# Stepwise swaps in a minibinder for uracil phosphoribosyltransferase

The target is uracil phosphoribosyltransferase from Chlamydiia, a pyrimidine salvage enzyme. The site spans helices, strands and loops, mixing nonpolar side chains with polar and charged ones.

Target sequence, possibly a single domain: MAEINKLLAILRDRETNMVAFKKASNELSILIAQNVKKELNSVNVVLVPILRAGMALLPTFMQTFEKARVGFVGIHRDEKAIPHLYYENLPSLSEDDHVIILDPMVATGGSTIVTIEKLLSLGCDPSHISIVGMIGAPEGKEAILSRFPEIHFHLAILDERLDDKKYIVPGLGDFGDRFFGTV

Starting binder, 68 residues: SEEEKLIEEFLESVKPLLSPEELEKLREKIREGSGPAADYAVELLIKMKSHEDKVEFAAKVGVFLRKM

Modelled complex:
Amino acid sequence: MAEINKLLAILRDRETNMVAFKKASNELSILIAQNVKKELNSVNVVLVPILRAGMALLPTFMQTFEKARVGFVGIHRDEKAIPHLYYENLPSLSEDDHVIILDPMVATGGSTIVTIEKLLSLGCDPSHISIVGMIGAPEGKEAILSRFPEIHFHLAILDERLDDKKYIVPGLGDFGDRFFGTV
Amino acid sequence: SEEEKLIEEFLESVKPLLSPEELEKLREKIREGSGPAADYAVELLIKMKSHEDKVEFAAKVGVFLRKM
């Protein structure tokens, strides 16, 4: 736990350069994946990264869950900030599959809810769905749990709140921008 | 340089999954930065017909983007 807090401090520091940010992100994802593995007892796992930021977590989770199948979803927000699936490629799913949704940041929970709704429409058991991320906001976690109380969360940390622009506070800014170098 | 070696190793590893035109455009996007590279990689992933190719490509892209 102290190691996770140290890595989070590196990610939160706006002076952290992109190389150091990626290194800390990778180290954090390894610790998160190890914790998830301990809590999921020998089950059929399907990894579903939300594009594009979820790709940052995918290699670590594929290494940790070597037999996992992999799906993909892409979510975009329209002019009213409403999330929509623009892309999905999901394997055949059943209630016996344990789905791990990968997204480094769980802010409003909207992208996550759209993804969960799709998985349920394909026959997944909501008690077998886990949300894995680095940082979440209470608003997002509550929004998801109010709709799907059986969902499991594996977040390295739950921060204080969302700001007026729906960014997580204290957060780290935009993970995609910092990890991919668009800021 | 070490960065150039990483880029060429990555491009060689994904070459069987891409057309020569796609590979060259990916190289150009990598030179523009990790963000443009990731955006184009998503475009390529979506267009791929084979799910197995999508998974292989996504994994290799994820590893590469962490190393850059």

The binder meets the site with helices 3 and 4. Each step modifies the working design, the best so far, and is compared with it. All structures and binding effects here are computed, not measured.

## 1. A59G

A59G is predicted to diminish binding and is dropped. Binder Ala59, in helix 4, rests against target Met62. With glycine the binder sits differently, and this position only grazes target Met55 and Phe180. Losing the methyl group may cost both packing and helix stability.

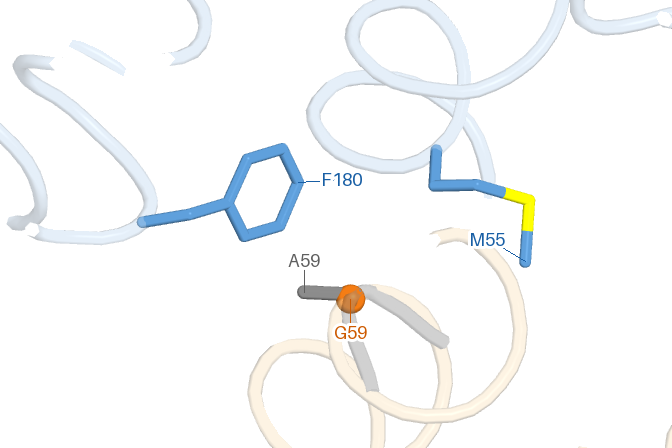
A59G near target Met55 and Phe180, with the old binder laid onto the new pose (old side chain gray, new orange, target residues blue). Throughout, dashed lines are the polar contacts of just the one model drawn; a bond that most other predictions lack is treated as absent in the text.

## 2. A38Q

With A38Q, computed binding goes down sharply. Binder Ala38, in helix 3, lies against target Phe180, whereas the variant cannot be placed reliably. Glutamine is probably too long and polar for this spot, and alanine stays.

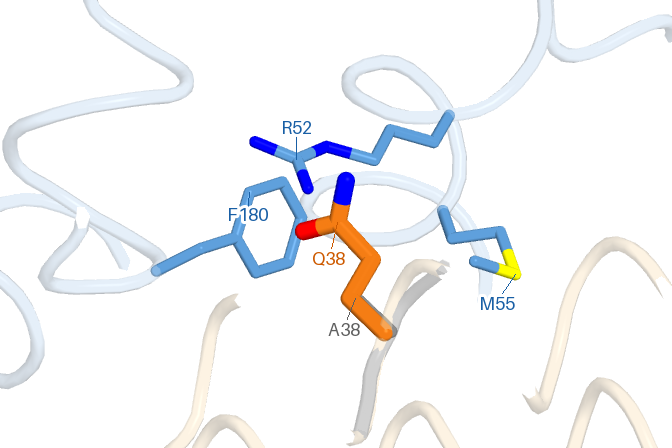
A38Q laid onto the earlier pose, with target Arg52, Met55 and Phe180.

## 3. V55Y

The modelled interaction gets much weaker with V55Y. Binder Val55, in helix 4, nestles among target Met62, Val70 and Phe72. Tyrosine gives no dependable complex, suggesting that this nonpolar patch lacks room for a large ring. Valine is retained.

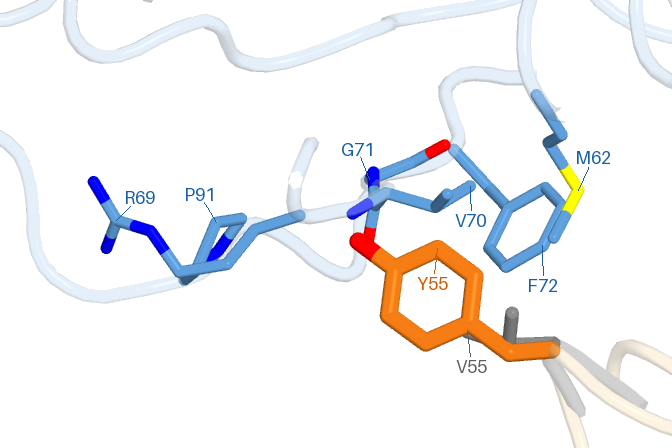
V55Y laid onto the earlier pose, with target Met62, Val70 and Phe72.

## 4. V42W

V42W has a strongly negative predicted effect and is discarded. Binder Val42, in helix 3, leans on target Arg52. With tryptophan the binding arrangement becomes uncertain, perhaps because its bulk holds the helix away from the target.

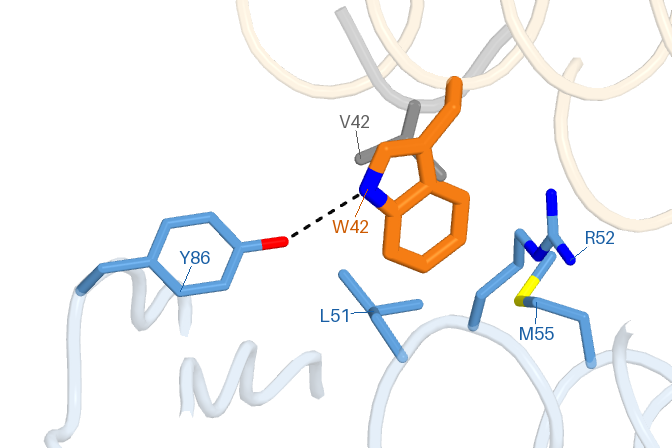
V42W with target Leu51, Arg52, Met55 and Tyr86.

## 5. R66L

R66L is predicted to boost binding and enters the working design. Binder Arg66, in helix 4, hydrogen-bonds to target Asn26, Ser29, Thr60 and the Ala56 backbone. Leucine gives up those bonds but still packs against target Asn26 and Phe179, and binder Leu65 now reaches that phenylalanine too. Arginine's bonds may not repay the cost of taking its charge out of water.

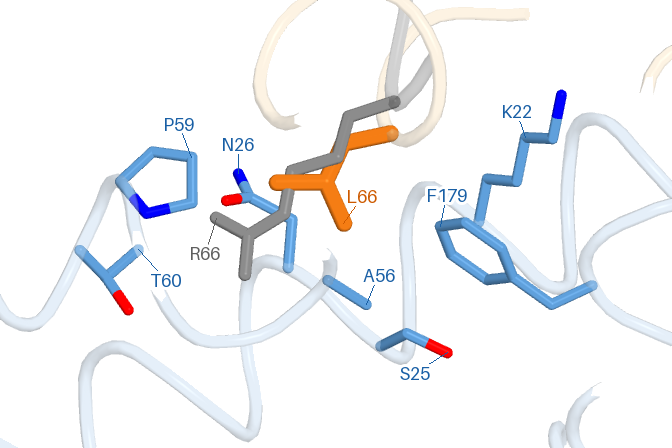
R66L with target Asn26, Ala56, Thr60 and Phe179.

## 6. H51P/K54Q

Computed binding goes down with H51P/K54Q, and neither helix 4 swap is kept. Binder His51 hydrogen-bonds to target Asn89 and the Val70 backbone, while proline, which cannot donate such bonds, makes no lasting contact. Binder Gln54 preserves lysine's bond to target Tyr87 and bonds to Asn89 instead of just touching it.

Elsewhere, binder Leu45 gains target Leu51, and binder Leu65 loses target Phe179. The missing histidine is a plausible cause, but the swaps are not tested separately.

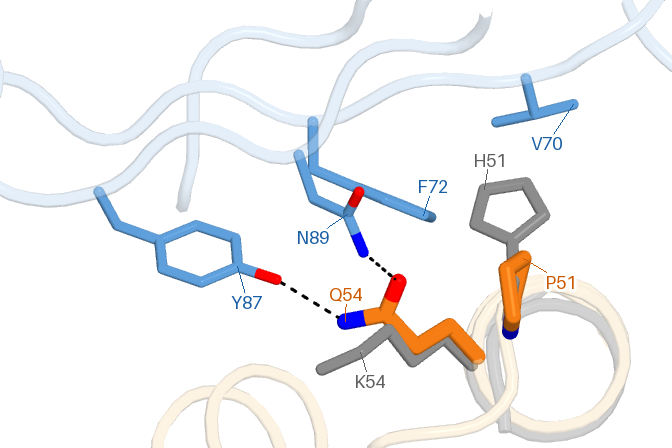
H51P/K54Q with target Val70, Phe72, Tyr87 and Asn89.

## 7. L45P

L45P makes the modelled interaction far weaker and is set aside. Binder Leu45 presses against target Phe72, but the variant finds no convincing placement. Proline lacks both leucine's reach and a backbone amide hydrogen, so it probably disrupts helix 3 as well as the contact.

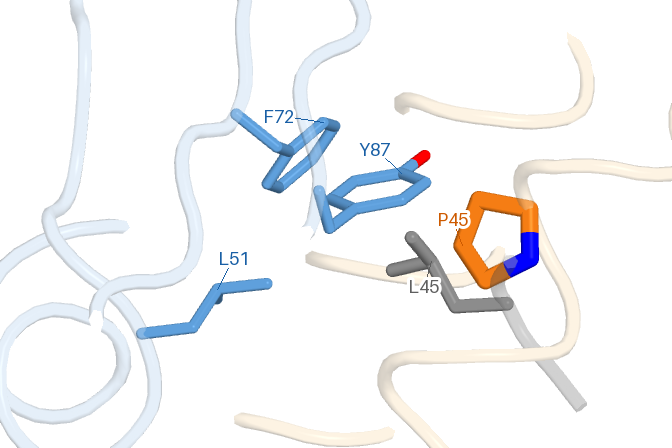
L45P with target Leu51, Phe72 and Tyr87.

## 8. K5R/V63L

The predicted effect of K5R/V63L is positive, and both swaps carry forward. Binder position 5, in helix 1, has no persistent target contact before or after. In helix 4, binder Val63 sits against target Pro59, which leucine only brushes. Binder Val42 gains target Leu51, while binder Leu65 loses target Phe179. These contacts do not clearly explain the gain, and neither swap can be credited alone.

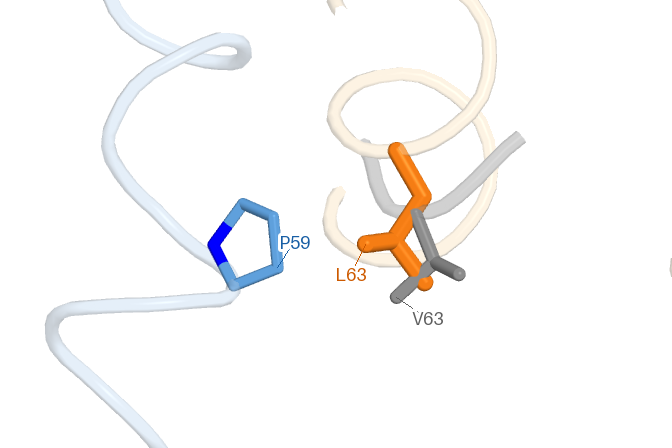
V63L with target Pro59.

## 9. L45M/M68R

L45M/M68R is predicted to diminish binding greatly and is dropped. Binder Met45 keeps leucine's contacts with target Leu51 and Phe72 and adds Tyr87, while binder Ser34 gains a hydrogen bond to target Lys22. At the binder's tail, Met68 skims target Lys22 and Arg178, whereas arginine puts a positive charge near that lysine. Repulsion could outweigh the added contacts, though the paired swaps leave the cause open.

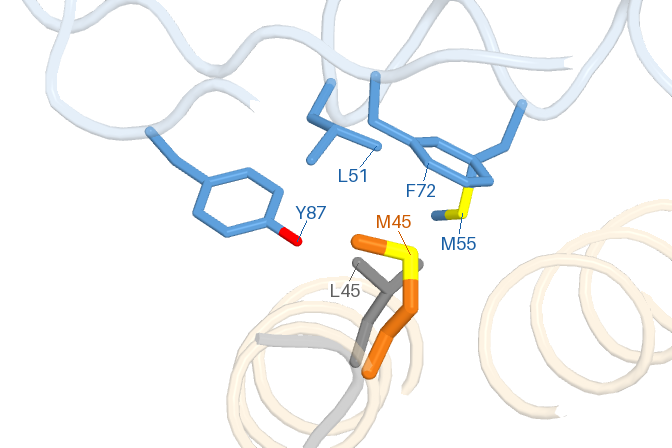
L45M with target Leu51, Met55, Phe72 and Tyr87.

## 10. L6D/L63I

With L6D/L63I, computed binding goes down steeply, so the working design stands. Binder Leu6, in helix 1, lightly touches target Lys22, and aspartate holds no contact. Binder Ile63 meets target Pro59 more fully than leucine does. However, binder Gly35 loses its backbone bond to target Arg52, and binder Val42 loses target Leu51. Aspartate might unsettle the binder's own nonpolar packing, but its effect is not isolated.

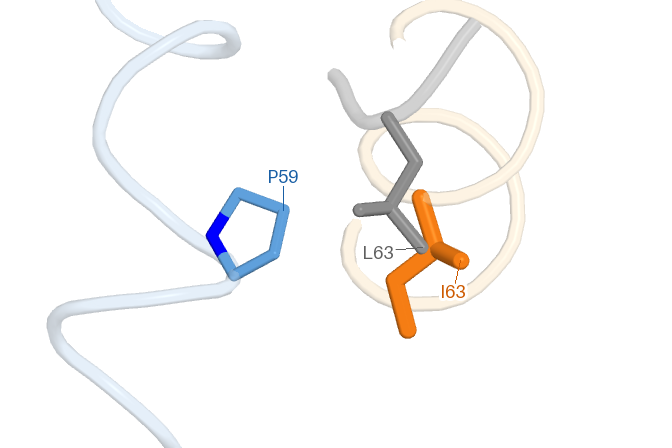
L63I with target Pro59.

## 11. G35D

The modelled interaction gets stronger with G35D, which joins the working design. Binder Asp35, in helix 3, keeps glycine's backbone hydrogen bond to target Arg52 and adds a salt bridge to it. Binder Val42 also picks up target Tyr86. The new attraction appears to outweigh the nearby negative charge of target Asp177.

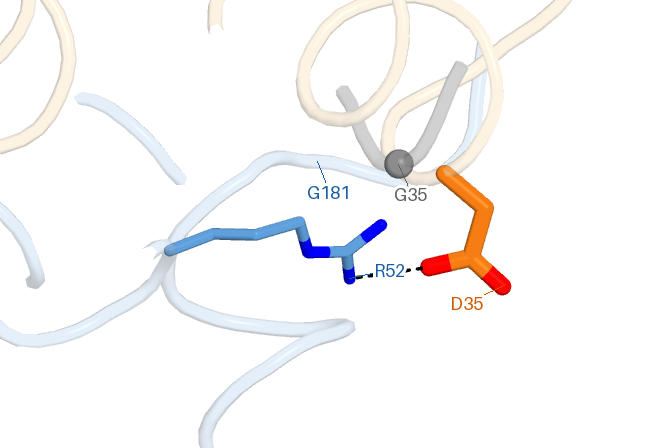
G35D with target Arg52 and Gly181.

## 12. V55W

For V55W, the predicted effect is severely negative, and valine stays. The fit of binder Val55 against target Met62, Val70 and Phe72 gives way to an unreliable complex. As with tyrosine, excess size is the likely problem.

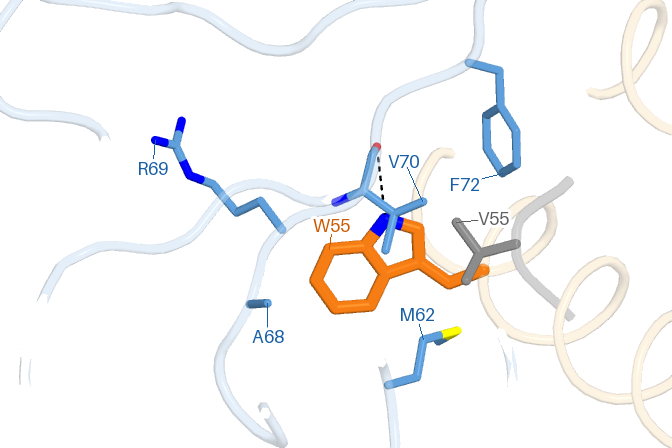
V55W with target Met62, Val70 and Phe72.

## 13. E3F

E3F leaves computed binding about level and is not adopted. Binder Glu3, in helix 1, lies against target Met18, which phenylalanine scarcely contacts. The ring seems to find little extra surface to cover.

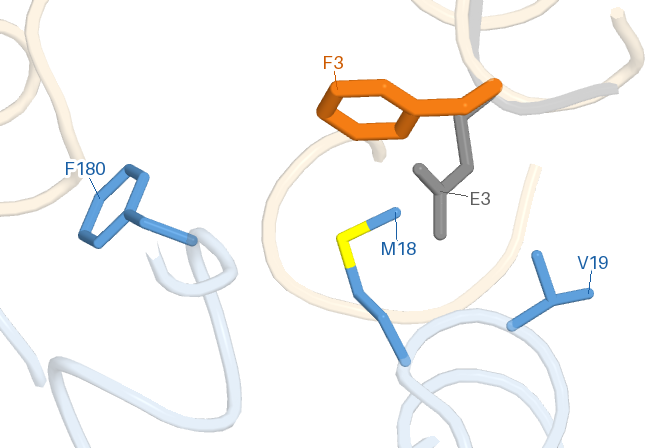
E3F with target Met18, Val19 and Phe180.

## 14. S34R

The predicted effect of S34R is roughly neutral, so serine remains. Either residue at this helix 3 position contacts target Phe180, and arginine forms no salt bridge. Binder Val42 loses target Tyr86 without an evident penalty.

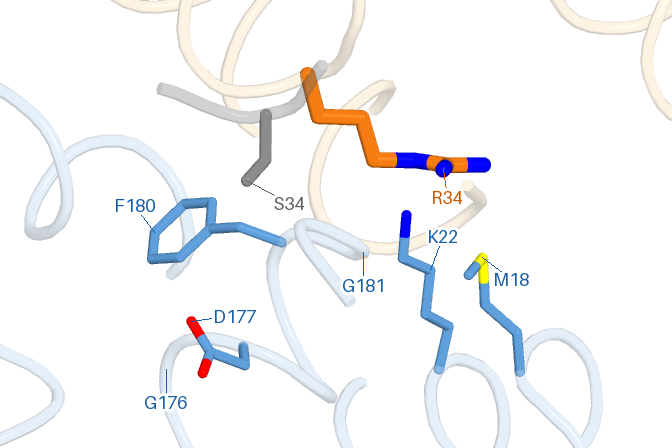
S34R with target Lys22, Asp177 and Phe180.

## 15. S34N

With S34N, the modelled interaction is essentially unchanged, and the swap is left out. Binder Asn34 touches target Phe180 as serine does and adds a hydrogen bond to its backbone, while binder Val42 again loses target Tyr86. The new bond may simply replace one with water.

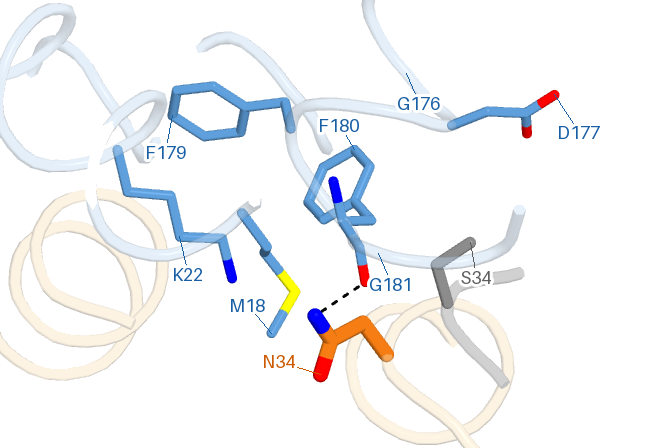
S34N with target Lys22, Phe180 and Gly181.

## 16. G62F

G62F is predicted to diminish binding drastically and is discarded. Binder Gly62, in helix 4, makes glancing contact with target Met55, Ala56 and Pro59. Phenylalanine yields no trustworthy placement, suggesting that the helix passes too close to the target to admit a ring.

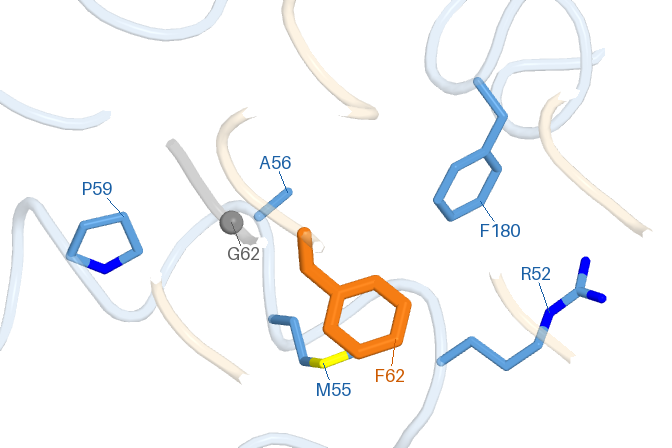
G62F laid onto the earlier pose, with target Met55, Ala56 and Pro59.

## The resulting design

The best design comes from step 11 and carries K5R/G35D/V63L/R66L. Its predicted binding is far stronger than the starting binder's, and its interface is modelled with confidence.

Final sequence: SEEERLIEEFLESVKPLLSPEELEKLREKIREGSDPAADYAVELLIKMKSHEDKVEFAAKVGLFLLKM

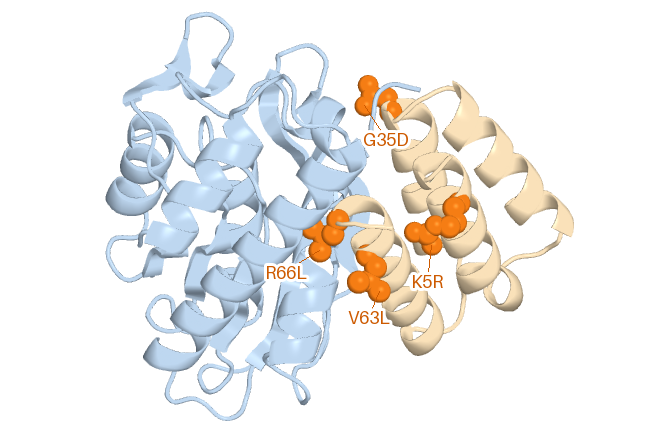
The final complex, with the target pale blue, the binder pale orange and side chains that differ from the start as orange spheres.

## What this target wants from a binder

On helix 3, the predictions favor acidic side chains at binder positions 35 and 39, facing target Arg52. Nonpolar packing accompanies them: binder Ala38 on target Phe180, and binder Val42, Leu45 and Ile46 across target Leu51, Phe72, Tyr86 and Tyr87.

On helix 4, they favor a compact binder Val55 against target Met62, Val70 and Phe72, and leucine over arginine at binder position 66, beside target Phe179. Binder His51 and Lys54, hydrogen-bonding to the target's Val70 backbone and Tyr87 respectively, fare better than the one replacement pair tried. The swaps at binder positions 3 and 34 matter little.

The predictions argue most strongly against bulky replacements at binder positions 38, 42, 55 and 62 and proline at 45, and also against glycine at 59. Aspartate at binder position 6 and arginine at 68 deserve caution, though each is seen only alongside another swap.